Mutations in a minibinder against a DUF473 domain-containing protein

The target was a DUF473 domain-containing protein from the TACK group.

Target sequence: MRMEEYKIAVVISSGRAVISLLRYLSPLTSERIAMSLPLEGIVVNAGNAIYISLDIEGTLEGVTNQLKAGEVGMNVERKMMIIALRNIKLDFRATRLGIVREGLEVISAAKTGEKARIERI

Starting binder sequence: EEEEEEDDEVFAILQLVSKDDDDDEDLEAEVFVFKRKKKGEARALGALSIENVSDAKLLSIDPDGTVRLRIKKGNKVTIEDFVLVEDEQ

Backbone model:
């Protein structure tokens, strides 16, 4: 079993957050994201979670319909990364991607319509 | 009068939030509605919250922002429509 991760930064107007993409949760999707960076996406602030559009072909793997605060998932069908600000339950099945290591407060201040730059560290 | 939208779409996002960490039967359904314009811009149209649900599912959203939800409260399941009004701010 491999314990690999990709560290990525999400850069918005209020600053930067660090996310670890964890391969054991989503080996295909985490790798596709990491290999496609840098990317830009549009933020939607949904109050209890931040959604960022990604032009990435994800795979439904490591499936969950719940994210705890600080966890990161993906809506594969809509191509949106999900950063949970609180414990949330989703009405769809998501791919688990990883966790926010730093800057959850920074991400929580992201505004709908804002561009987020996503970079590999 | 102008017609310049092409990618203008109305989307809804539904999330269920627990009031207590382990209470799957007492959730708050938060629905966030936004509009994506040409060039990838997104703008919030409104939000609504439904408390004390055990489950909720987004069934549809109309172009005018009307949201249809399937809501479960205890053992009772209903389908309800919610019309978002423009902000008064």
């Amino acid at each position: 079993m491999r314990m690999e991760e990709y560290k990525i930064a999400v850069v918005i107007s209020s600053g930067r957050a660090v996310i670890s993409l964890l391969r054991y949760l989503s080996p295909l999707t985490s790798e596709r994201i990491a290999m496609s960076l840098p990317l830009e996406g549009i933020v939607v602030n949904a109050g209890n979670a931040i959604y960022i559009s990604l032009d990435i072909e994800g795979t439904l793997e490591g499936v969950t319909n719940q994210l705890k605060a600080g966890e990161v998932g993906m809506n594969v069908e809509r191509k949106m990364m999900i950063i949970a600000l609180r414990n949330i339950k989703l009405d769809f099945r998501a791919t688990r991607l990883g966790i926010v290591r730093e800057g959850l407060e920074v991400i929580s201040a992201a505004k709908t319509g804002e561009k987020a730059r996503i970079e590999r560290i | 009068e102008e017609e310049e939208e092409e990618d203008d779409e109305v989307f809804a996002i539904l999330q269920l939030v627990s009031k207590d960490d382990d209470d799957d039967e007492d959730l708050e359904a938060e629905v966030f509605v936004f509009k994506r314009k040409k060039k990838g811009e997104a703008r919030a149209l409104g939000a609504l919250s439904i408390e004390n649900v055990s489950d909720a599912k987004l069934l549809s959203i109309d172009p005018d922002g009307t949201v249809r939800l399937r809501i479960k409260k205890g053992n009772k399941v209903t389908i309800e429509d919610f019309v978002l009004v423009e902000d008064e701010q």

All structures and effects described here were computed, and none rests on a binding measurement.

The first variant, L14Y/K57H, was predicted to be strongly deleterious. In the starting design, L14 on the binder's first strand rested against target D91, while K57 on the third strand hydrogen-bonded to the backbone of D91. The variant could not be placed reliably on the target. A bulkier tyrosine or a shorter histidine may have disturbed this shared site, but their effects could not be separated.

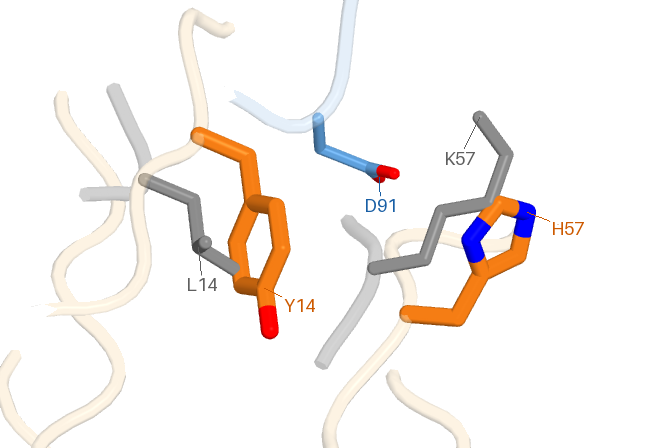
L14Y/K57H near target D91, with old side chains in gray, new ones in orange and target residues in blue. Only one of the repeated predictions is pictured each time, with dashes for its possible hydrogen bonds; only those that persist from model to model count as bonds in the text.

Q15E, on the first strand, was predicted to be neutral. Glutamine had hydrogen-bonded to the backbone of target A46 and A49, whereas glutamate bonded to target N48 and Y51 and lay against Y51. One set of polar contacts apparently compensated for the other, and the starting design remained the running best.

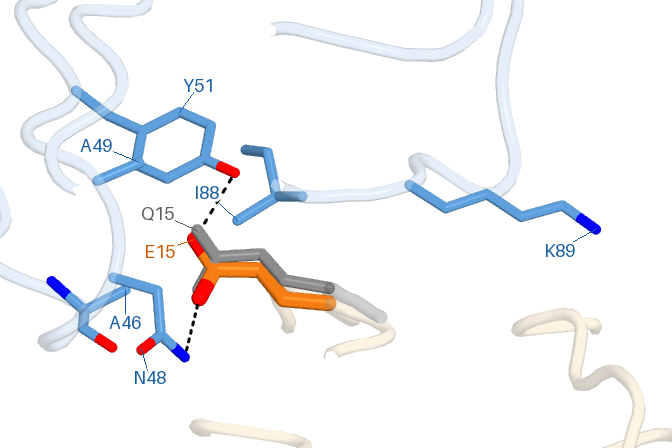
Q15E with target A46, N48, A49, Y51, I88 and K89.

With L27V, on the second strand, computed binding went down. Leucine had only grazed target K89, and valine made no lasting contact. Binder F11, I13 and L14 gained contacts with target M80, F92 and D91, respectively, but binder Q15 and K57 lost their hydrogen bonds to the target backbone. The cost may therefore have been indirect, and L27 was retained.

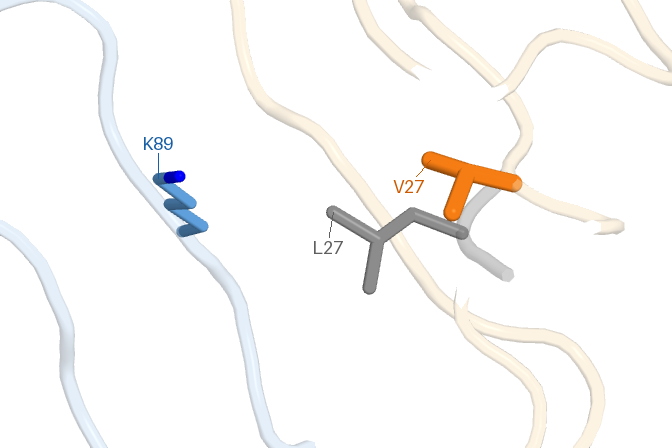
L27V beside target K89.

Predicted affinity fell sharply with Q15F, for which no dependable binding arrangement emerged. Phenylalanine cannot reproduce the glutamine's hydrogen bonds to target A46 and A49. Since glutamate had been tolerated, the position probably needed a polar side chain of modest bulk.

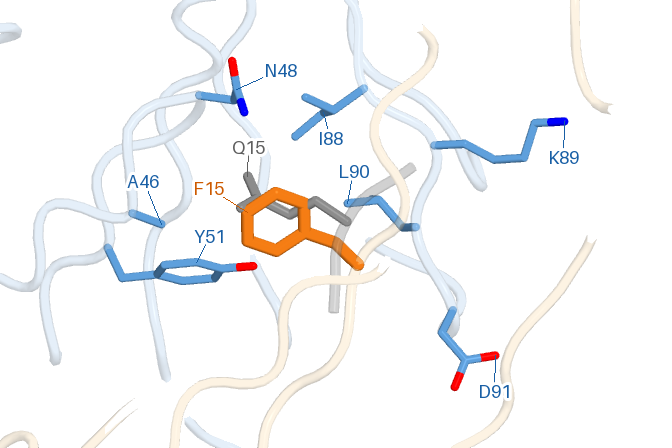
Q15F with target A46, N48, Y51 and I88 to D91.

V17K was predicted to be severely damaging and was discarded. Valine, on the first strand, had sat against N48 in a target loop, but with lysine the binder's position became uncertain. A long, charged side chain may fit poorly where a compact one suited both the strand and the loop.

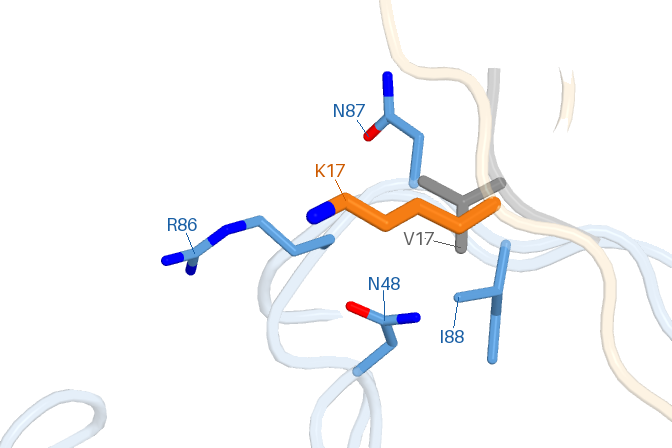
V17K with target N48, R86, N87 and I88.

R36W raised predicted affinity. On the second strand, arginine had made no persistent contact with the target, whereas tryptophan lay against target V44, S53 and M80. Its broad ring probably covered nonpolar surface that the flexible, charged arginine had left unused. This variant became the running best.

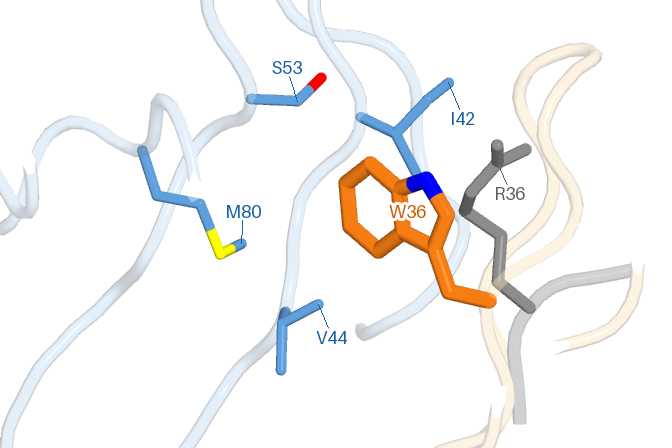
R36W with target I42, V44, S53 and M80.

Computed binding was essentially unchanged by E30N. The second-strand glutamate had hydrogen-bonded to target N48, which the shorter, neutral asparagine only brushed. That bond thus seemed to contribute little in this setting, and the mutation was not carried forward.

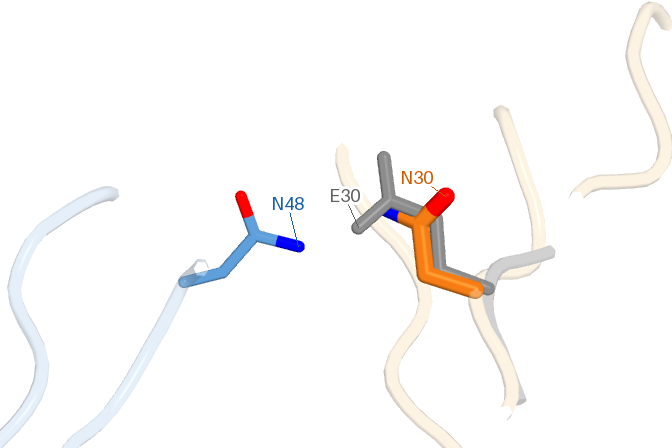
E30N beside target N48.

The first-strand pair F11E/L14R drove computed binding far below that of the running best. F11 had leaned on target R78 and L14 on target D91, and the variant had no well-defined position on the target. Although each new charge was opposite to that of its target neighbour, losing nonpolar contact may have outweighed any attraction. Neither mutation could be blamed individually.

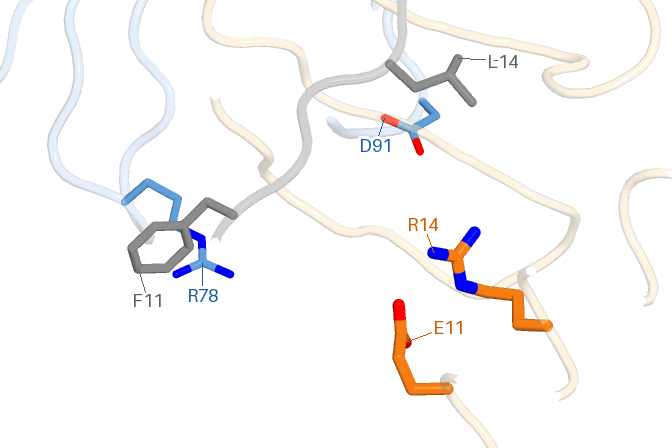
F11E/L14R laid onto the earlier design's pose, with target R78 and D91.

E41P, on the third strand, was predicted to be highly deleterious and was rejected. Glutamate had made marginal contact with target I42, proline made no steady contact, and binder W36 lost its contact with target V44. Proline lacks a backbone NH and restricts the chain, so it may have distorted the strand and displaced the tryptophan.

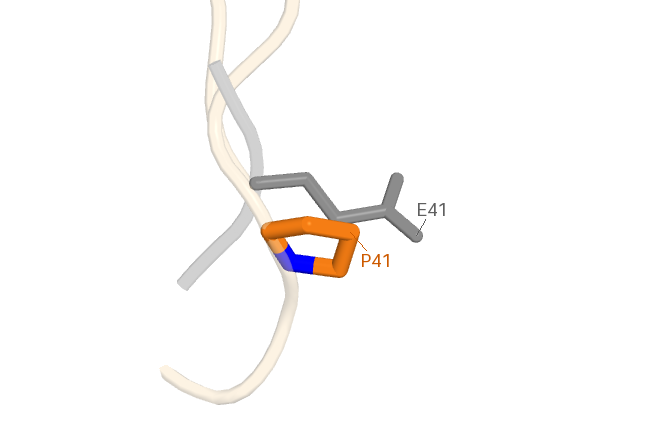
E41P, with no target residue close enough to be drawn.

F32V was predicted to be tolerated, with no clear gain. Both side chains at this second-strand position touched target A46, suggesting that the aromatic ring was dispensable. The running best kept F32.

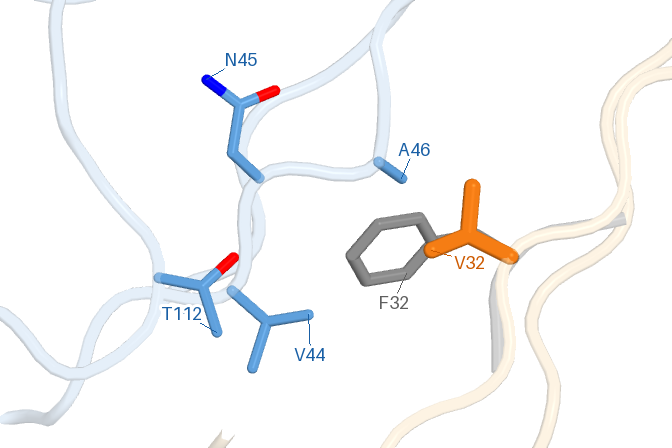
F32V with target V44, N45, A46 and T112.

Computed binding went down steeply with I13W. The first-strand isoleucine had nestled against target Y51, and the tryptophan variant gave no trustworthy model of the complex. The larger ring probably exceeded the available space, and I13 was kept.

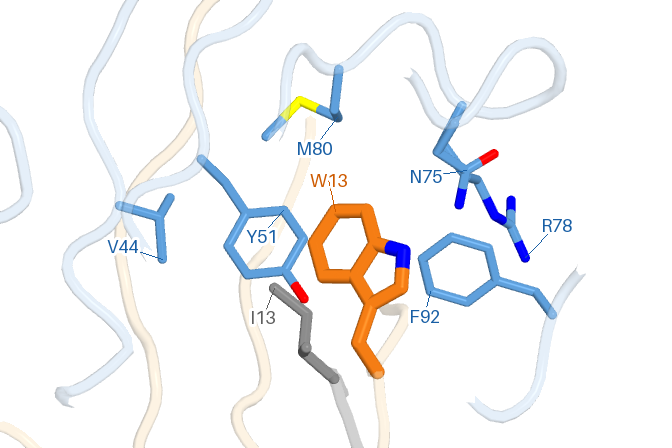
I13W with target V44, Y51, N75, R78, M80 and F92.

For F32W/A56D, predicted affinity also fell a long way. F32 had contacted target A46, while third-strand A56 had lightly touched target D91, and the variant's placement was unresolved. Crowding at A46 and repulsion between the new aspartate and D91 were both plausible, but neither was tested alone.

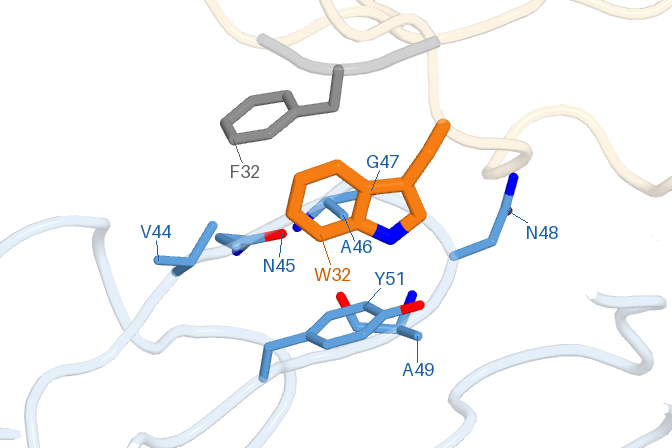
F32W laid onto the earlier design's pose, with target V44 to A49 and Y51.

F34H lowered predicted affinity and was not adopted. Histidine preserved the second-strand phenylalanine's contact with target V44, so the contacts alone did not explain the decline. A smaller, more polar ring may be a poorer partner for valine.

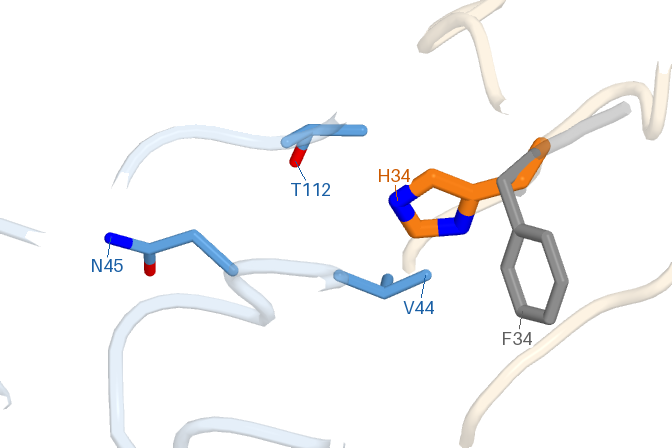
F34H with target V44, N45 and T112.

F32N was predicted to be beneficial. Asparagine kept the contact with target A46 and added a hydrogen bond to its backbone. Binder F11, I13 and F34 also gained contacts with target V44, A46 and N45, respectively. Because valine had brought no gain, the benefit probably came from the amide's hydrogen bonding more than from reduced size alone. F32N joined R36W in the running best.

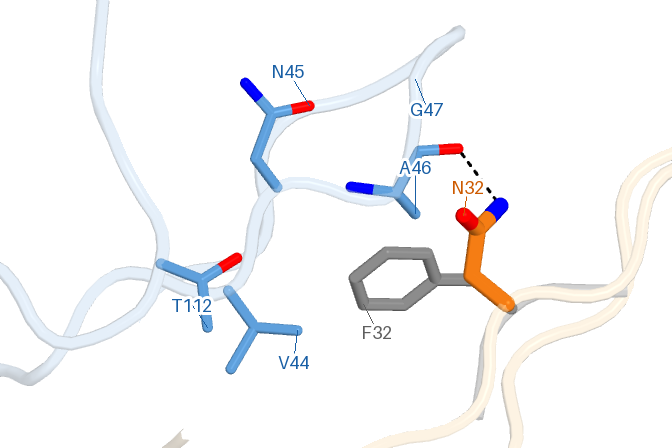
F32N with target V44, N45, A46, G47 and T112.

With L16M/E30D, computed binding went up. On the first strand, methionine kept the leucine's backbone-to-backbone hydrogen bond and side-chain contact with target K89, and also reached target D91. Aspartate preserved the hydrogen bond to target N48, although binder S18 lost a backbone hydrogen bond to target R86. The reach of the flexible methionine may have helped, but the gain could be assigned only to the pair, which entered the running best.

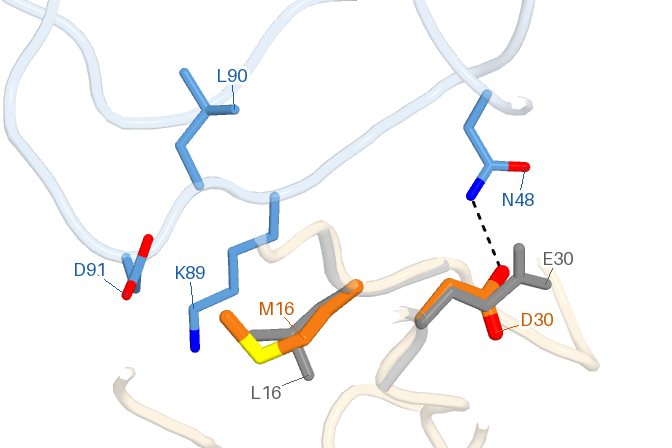
L16M/E30D with target N48, K89, L90 and D91.

A42P/A56N, on the third strand, was predicted to be very damaging and was not kept. A42 had skimmed target I42, V44, T112 and G113, and A56 had skimmed target D91, but the variant could not be positioned with any certainty. Proline may have deformed the strand, or asparagine may have crowded D91; the two were not distinguished.

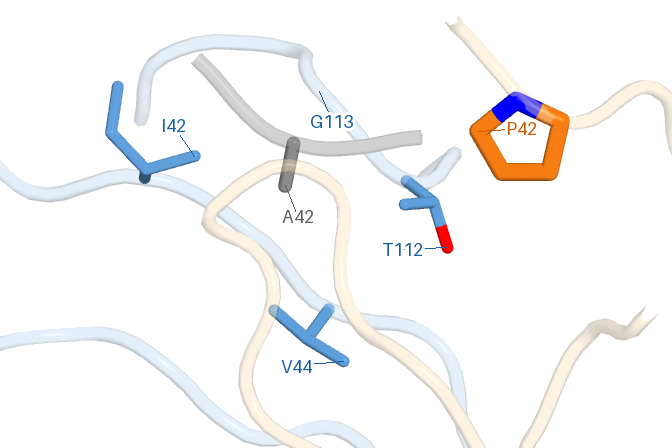
A42P laid onto the earlier design's pose, with target I42, V44, T112 and G113.

The best design overall carried L16M/E30D/F32N/R36W. Its predicted binding was far better than that of the starting design, and its interface was modelled with confidence.

Final binder sequence: EEEEEEDDEVFAILQMVSKDDDDDEDLEADVNVFKWKKKGEARALGALSIENVSDAKLLSIDPDGTVRLRIKKGNKVTIEDFVLVEDEQ

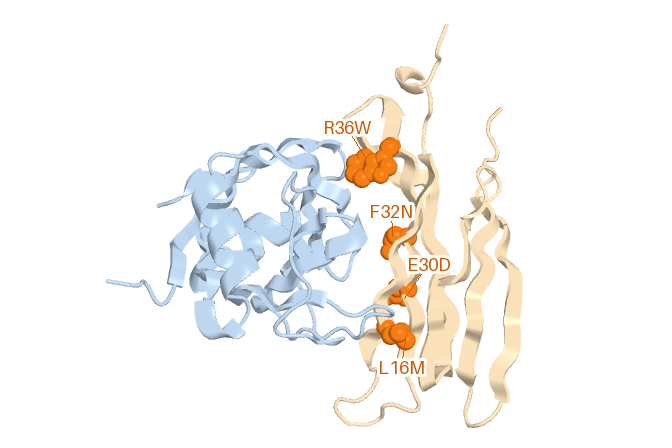
The final complex, with the target in pale blue, the binder in pale orange and side chains that differ from the start as orange spheres.

Taken together, the predictions favored large, nonpolar rings over target I42, V44 and M80, supplied by binder W36 and, at V44, by F34 and F11. Around the target's A46 to A49 segment, they favored hydrogen-bonding side chains of modest size, notably the amides of binder Q15 and N32, with D30 bonding to N48 although that bond appeared dispensable. Compact aliphatic residues suited binder positions 13 and 17, against target Y51 and N48. Along target K89 to D91, the preferred design combined backbone hydrogen bonds from binder M16 and L58 with contacts from the L14 and M16 side chains, a hydrogen bond from K57 and a salt bridge from D55 to K89.

The predictions disfavored bulky aromatics at binder positions 13 and 15, lysine at 17, valine at 27, histidine at 34 and proline at 41. Changes at positions 11, 14, 42, 56 and 57, and tryptophan at 32, fared poorly only as parts of pairs, so the case against each was less certain.